The binder covers a mostly helical surface of a DUF309 domain-containing protein from Allobacillus, where aromatic and other nonpolar side chains lie among acidic and basic ones.

Target sequence: MYPKQFLEYLYEFHYTRDYFECHEVLEDFWKNKTEMKRDSVWTGLIQLAVSLYHYRRGNMVGAKKLIDRCNEKLMEHPDELDCLGLSNRELLTLVSDLQYNIDANVPYKSVDLPIASEKLKEKLQHFAIQKNEHTEYAYQVTDERVIHRHLKEFRNDH

Starting minibinder, 74 residues: MRTLAELLREAGYGGDRLEPDPDPEWLIERAERRGQPELAAALIANKPRVRAAFEELEDQDRPTWRQVVELLER

Computed backbone of the complex, before any changes:
Amino acid sequence: MYPKQFLEYLYEFHYTRDYFECHEVLEDFWKNKTEMKRDSVWTGLIQLAVSLYHYRRGNMVGAKKLIDRCNEKLMEHPDELDCLGLSNRELLTLVSDLQYNIDANVPYKSVDLPIASEKLKEKLQHFAIQKNEHTEYAYQVTDERVIHRHLKEFRNDH
Amino acid sequence: MRTLAELLREAGYGGDRLEPDPDPEWLIERAERRGQPELAAALIANKPRVRAAFEELEDQDRPTWRQVVELLER
């Protein structure tokens, strides 16, 4: 069984690219449903989302700080990544590529987490359908309202 | 005029465990998404002080929001 908050993290990471929401959901899970260990697979996944948030906004210093911390956490928990249905080898490669690209000032591009479990892929797809908002991965986020959702000039007027 | 520390306490920051990689940008965005514009403005105006408070507590095993708020009262 996958925690609902992990499915929600994967949904926001891939279908909306709302890295702020990725952070909020998994941090709440970490605080309320775990032993709150600062050295855990959960804190590593949170740090990944925080790094991408900064990277997309052009804060390369913040992006680098968090991707390096992410790398440290995920390198220490490869079996837990596999148990979650992710490919630890492909994920560690992705993180290493992000470290390099951030250091080289390569412009932000969205990335997809390497889901190895077919069951996890099916559960994520089902979760996305039940949300009834987005049913396909977002490849590029060009809507400034998603990127800068907290600024008044970019908020929806619903 | 309410201080940043008072605004943080009113918003519920005063006793909980501090998250592992706290960031003033996340606080600002959270305040904005929750419709707390006075808190958001205070955080923006004091961003270096907030960052410094987080950095002071960075190496502690179990830092708390109470400690952050107390640092911001100085």
């Amino acid at each position: 069984m996958y925690p609902k908050q992990f499915l929600e993290y994967l949904y926001e990471f891939h279908y909306t690219r709302d890295y702020f929401e990725c952070h909020e959901v998994l941090e709440d899970f970490w605080k309320n449903k775990t032993e709150m260990k600062r050295d855990s697979v959960w804190t590593g996944l949170i740090q990944l989302a925080v790094s991408l948030y900064h990277y997309r906004r052009g804060n390369m210093v913040g992006a680098k700080k968090l991707i390096d911390r992410c790398n440290e956490k995920l390198m220490e928990h490869p079996d837990e990544l596999d148990c979650l249905g992710l490919s630890n080898r492909e994920l560690l490669t992705l993180v290493s590529d992000l470290q390099y690209n951030i250091d080289a000032n390569v412009p932000y591009k969205s990335v997809d987490l390497p889901i190895a479990s077919e069951k996890l892929k099916e559960k994520l797809q089902h979760f996305a359908i039940q949300k009834n908002e987005h049913t396909e991965y977002a490849y590029q986020v060009t809507d400034e309202r998603v990127i800068h959702r907290h600024l008044k000039e970019f908020r929806n007027d619903h | 005029m309410r201080t940043l520390a008072e605004l943080l306490r009113e918003a519920g920051y005063g006793g909980d465990r501090l998250e592992p990689d706290p960031d003033p940008e996340w606080l600002i965005e959270r305040a904005e998404r929750r419709g707390q514009p006075e808190l958001a403005a205070a955080l923006i105006a004091n961003k270096p002080r907030v960052r410094a408070a987080f950095e002071e507590l960075e190496d502690q095993d179990r830092p708390t929001w109470r400690q952050v708020v107390e640092l911001l009262e100085r």

All structures and binding outcomes here are computed predictions, with no assay behind them. Each step mutates the parent, the best binder so far.

## Step 1

What do D to F at position 21 and W to Y at position 26 do to the interaction?

Prediction: They loosen it. In the parent, loop residue D21 hydrogen-bonds to target Q47 and forms a salt bridge with target R69, while helical W26 rests against target F20, H23, V50 and Y53. Phenylalanine can make neither polar bond, a plausible cost, though the variant's placement is uncertain.

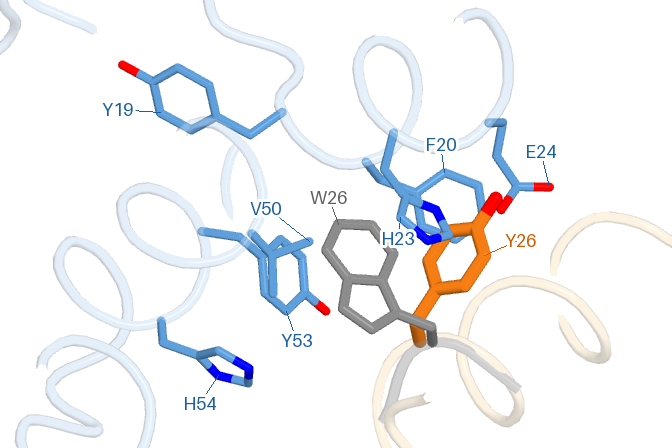
W to Y at position 26, overlaid on the parent's pose near target F20, H23 and Y53, with the old side chain gray, the new one orange and target residues blue. Here and below, any dashes link polar atoms that lie close in one sampled model; the text counts only contacts that most of the models share.

## Step 2

Tighter or looser binding after D to P at position 21 and W to Y at position 26?

Prediction: Much looser, with no reliable placement. Only position 21 differs from the previous variant. Proline also gives up the bonds to target Q47 and R69, and may additionally strain the binder's loop.

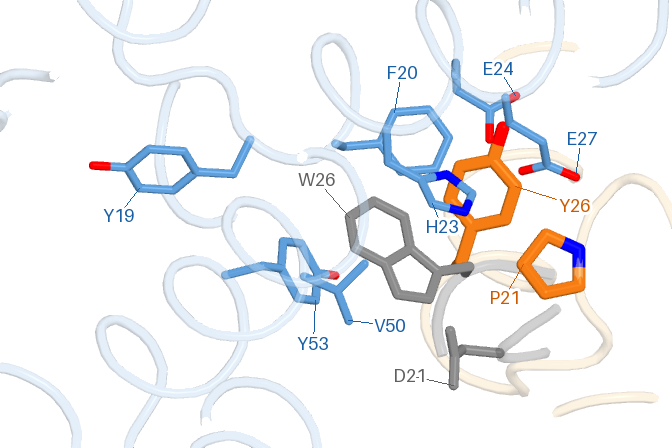
D to P at position 21 and W to Y at position 26, overlaid near target F20, H23 and E27.

## Step 3

What would you expect from L to F at position 18 and E to K at position 58?

Prediction: Probably far weaker binding. Binder L18 only grazes target R38, but helical E58 pairs with target R69. Lysine could turn that attraction into repulsion, although the new contacts are unresolved and either mutation may contribute.

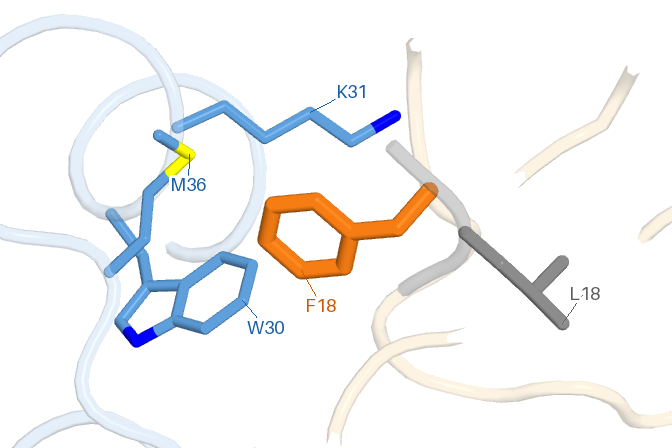
L to F at position 18, overlaid near target W30, K31 and M36.

## Step 4

Do P to A at position 20 and E to R at position 29 strengthen the binder's hold?

Prediction: No, it gets much weaker. The parent's loop sets P20 against target W30 and T43, while its helical E29 touches target F20 and H150 and hydrogen-bonds to Y53. No dependable arrangement emerges, but alanine offers less packing surface and arginine cannot accept that hydrogen bond.

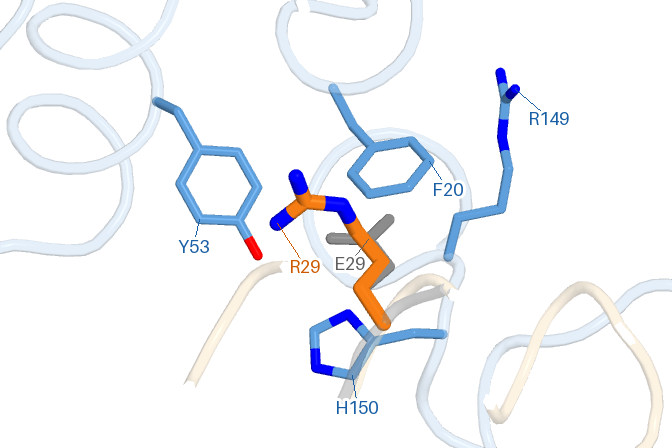
E to R at position 29, overlaid near target F20, Y53 and R149.

## Step 5

How do R to K at position 17 and E to M at position 19 affect the interaction?

Prediction: They loosen it greatly, leaving the geometry uncertain. In the binder's loop, R17 lies against target M36 and makes a backbone hydrogen bond with target K31. Binder E19 forms a salt bridge to that same lysine, which uncharged methionine cannot preserve.

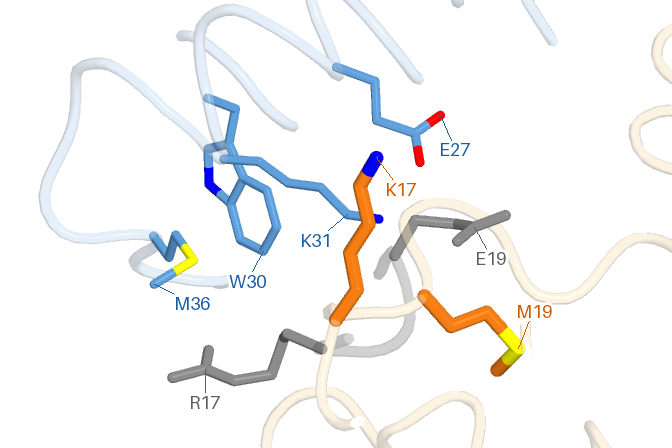
R to K at position 17 and E to M at position 19, overlaid near target K31 and M36.

## Step 6

Is binding tighter or looser with E to R at position 19 and E to N at position 32?

Prediction: Far looser. The binder's helical E32 merely brushes target H150 and R155, so suspicion falls on position 19, where arginine would face the positive target K31. Without a trustworthy placement, this remains an inference.

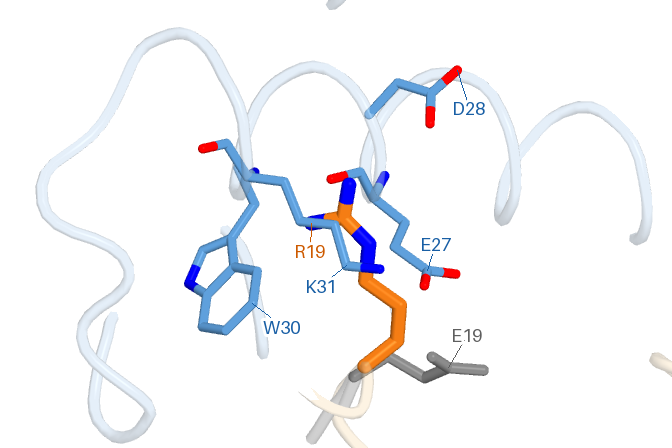
E to R at position 19, overlaid near target E27, W30 and K31.

## Step 7

What, if anything, should P to K at position 20 and W to I at position 26 do to binding?

Prediction: Probably weaken it sharply. The binder loses both the proline ring against target W30 and the indole against target F20, H23, V50 and Y53. The new packing is unknown, but charged lysine and short, branched isoleucine may fit these surfaces poorly.

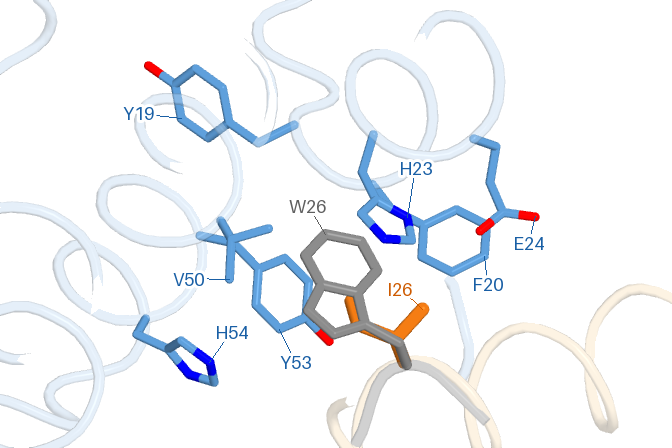
W to I at position 26, overlaid near target F20, H23, V50 and Y53.

## Step 8

Does the binder hold on better with E to Q at position 29 and E to F at position 58?

Prediction: No, binding weakens. Glutamine could in principle keep the hydrogen bond to target Y53, whereas phenylalanine cannot keep the salt bridge to target R69. The modelled complex is too uncertain to confirm either point.

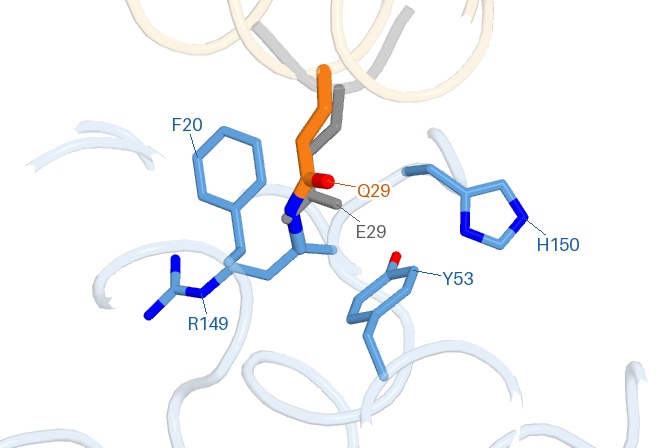
E to Q at position 29, near target F20, Y53 and H150.

## Step 9

What happens to the interaction after E to I at position 19 and D to A at position 23?

Prediction: It loosens considerably, and no clear binding mode remains. The parent's loop uses E19 to pair with target K31 and D23 to hydrogen-bond with target H54. Nonpolar replacements supply neither link, which likely explains the decline.

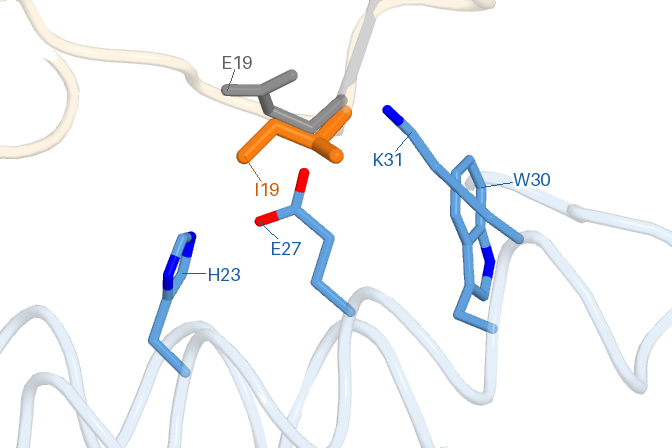
E to I at position 19, overlaid near target E27, W30 and K31.

## Step 10

Tighter or looser after R to F at position 33 and E to D at position 58?

Prediction: Looser. The binder's helical R33 bridges to target D18 and E21 and lies against target F20 and the like-charged R149. Phenylalanine forfeits those bridges, and the shorter aspartate may struggle to reach target R69, though neither can be placed reliably.

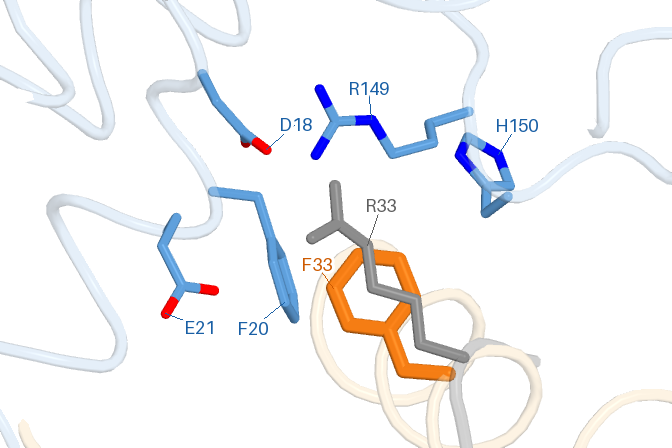
R to F at position 33, overlaid near target D18, F20, E21 and R149.

## Step 11

How would you expect L to Q at position 18 and R to Y at position 33 to change binding?

Prediction: They probably weaken it. Binder L18 has little contact to lose, so the missing charge opposite target D18 and E21 is the likelier cause. Whether tyrosine finds other partners is unclear.

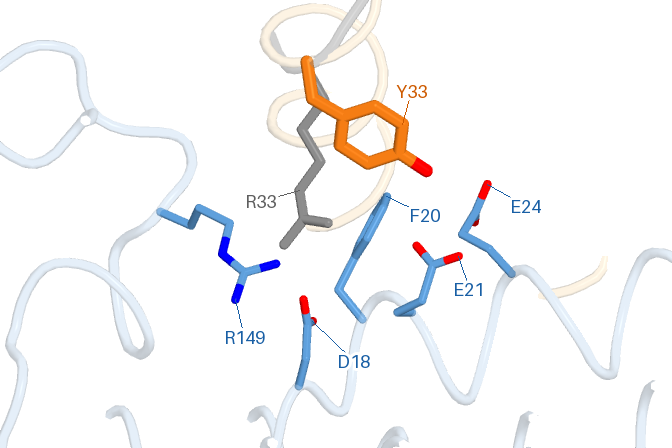
R to Y at position 33, overlaid near target D18, F20 and E21.

## Step 12

Do E to D at position 25 and W to Y at position 26 strengthen the hold?

Prediction: Yes, and this variant becomes the parent. Binder Y26 keeps tryptophan's packing partners and adds a hydrogen bond to the backbone of target Y19. Beside it in the helix, position 25 trades a faint contact with target R57 for faint ones with target Y53, H54 and N59. The added bond may help, but neither mutation is tested alone.

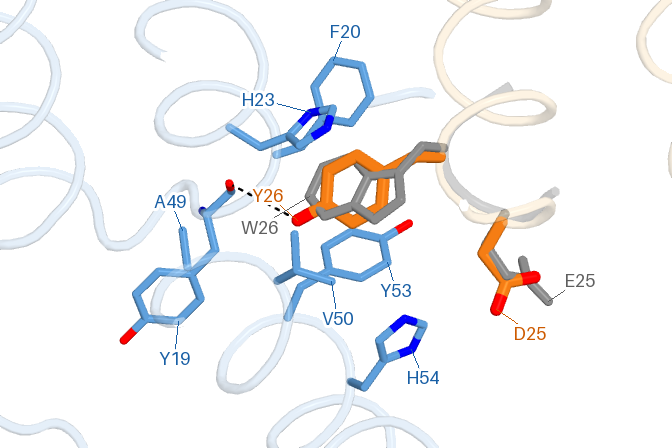
E to D at position 25 and W to Y at position 26, near target Y19, F20, Y53 and H54.

## Step 13

What do E to K at position 32 and P to Y at position 63 do to the interaction?

Prediction: They loosen it greatly. In the parent, E32 has no lasting partner, and loop residue P63 leans on target R38. Losing proline may reshape that loop, but the variant's geometry is doubtful and the contacts explain little.

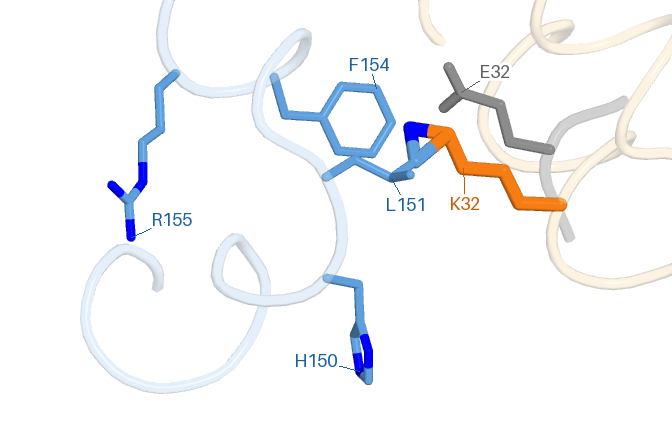
E to K at position 32, near target H150, F154 and R155.

## Step 14

Tighter or looser binding with E to K at position 29 and E to R at position 32?

Prediction: Much looser, without a convincing placement. Lysine cannot accept the hydrogen bond that binder E29 makes with target Y53. Although binder E32 lacks a regular partner, the two added positive charges may be unwelcome near target R149 and R155.

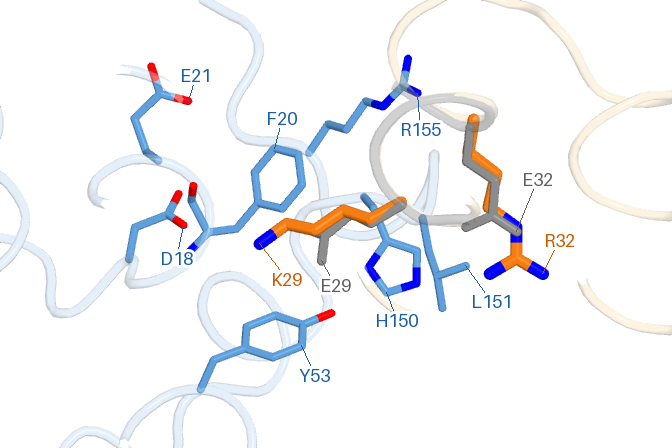
E to K at position 29 and E to R at position 32, overlaid near target F20, Y53 and R155.

## Step 15

What effect, if any, would you expect from D to E at position 16 and Y to M at position 26?

Prediction: Probably much stronger binding, so both mutations carry forward. Binder loop position 16 makes no persistent contact before or after. Binder M26 still meets target F20, H23 and Y53 but loses the links to target Y19 and V50, and binder R33 loses its bridge to target E21. Flexible methionine may settle more comfortably among the rings, but the contacts do not account for the gain.

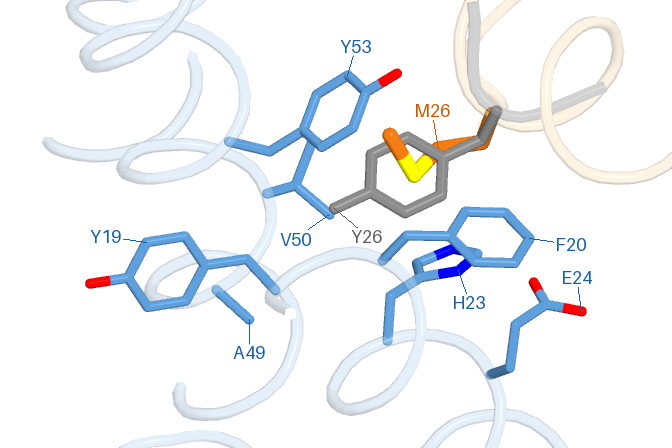
Y to M at position 26, near target F20, H23 and Y53.

## Step 16

Is the hold strengthened by E to D at position 19 and R to A at position 66?

Prediction: Yes, and both are kept. Binder D19 retains the salt bridge to target K31 and stays near the like-charged target E27, while helical position 66 has no stable contact either way. Binder P20, D21 and M26 gain packing against target E27, R69 and V50, respectively. Target R38 loses its contacts with binder positions 18, 19 and 63, and target L66 loses binder D21. The shorter acid may reseat the loop, though this mixed exchange establishes no cause.

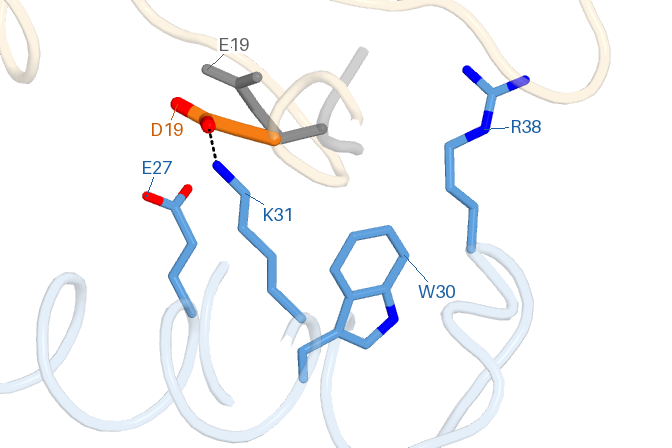
E to D at position 19, near target E27, W30, K31 and R38.

## What the target wants

Step 16 gives the best design, predicted to bind far better than the start. It carries E16, D19, D25, M26 and A66.

Final sequence: MRTLAELLREAGYGGERLDPDPDPDMLIERAERRGQPELAAALIANKPRVRAAFEELEDQDRPTWAQVVELLER

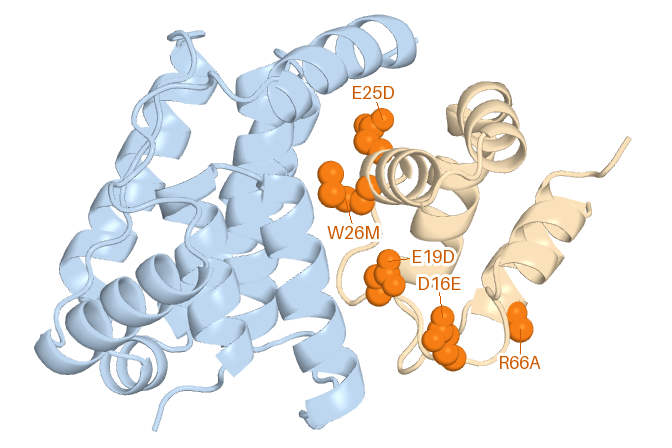
The final complex, with the target pale blue, the binder pale orange and side chains that differ from the start as orange spheres.

The predictions favor a binder helix that presents a hydrophobic side chain at position 26 to target F20, H23, V50 and Y53. Methionine features in the best designs, and tyrosine and tryptophan are also accommodated. Around it, the modelled interface uses binder E29 to accept a hydrogen bond from target Y53, binder R30 to pair with target E24 and E27, and binder R33 to pair with target D18.

In the preceding loop, they favor proline at position 20 against target W30, with short acids at binder positions 19, 21 and 23 facing target K31, R69 and H54, respectively. Binder R17 packs against target W30 and M36, and from another helix binder E58 gives target R69 a second acidic partner.

Because the mutations come in pairs, these preferences are inferences. The predictions argue against removing the acids at binder positions 19, 21 and 23, replacing binder P20 or E58, placing positive charge at position 29 or 32, or exchanging binder R33 for an aromatic residue.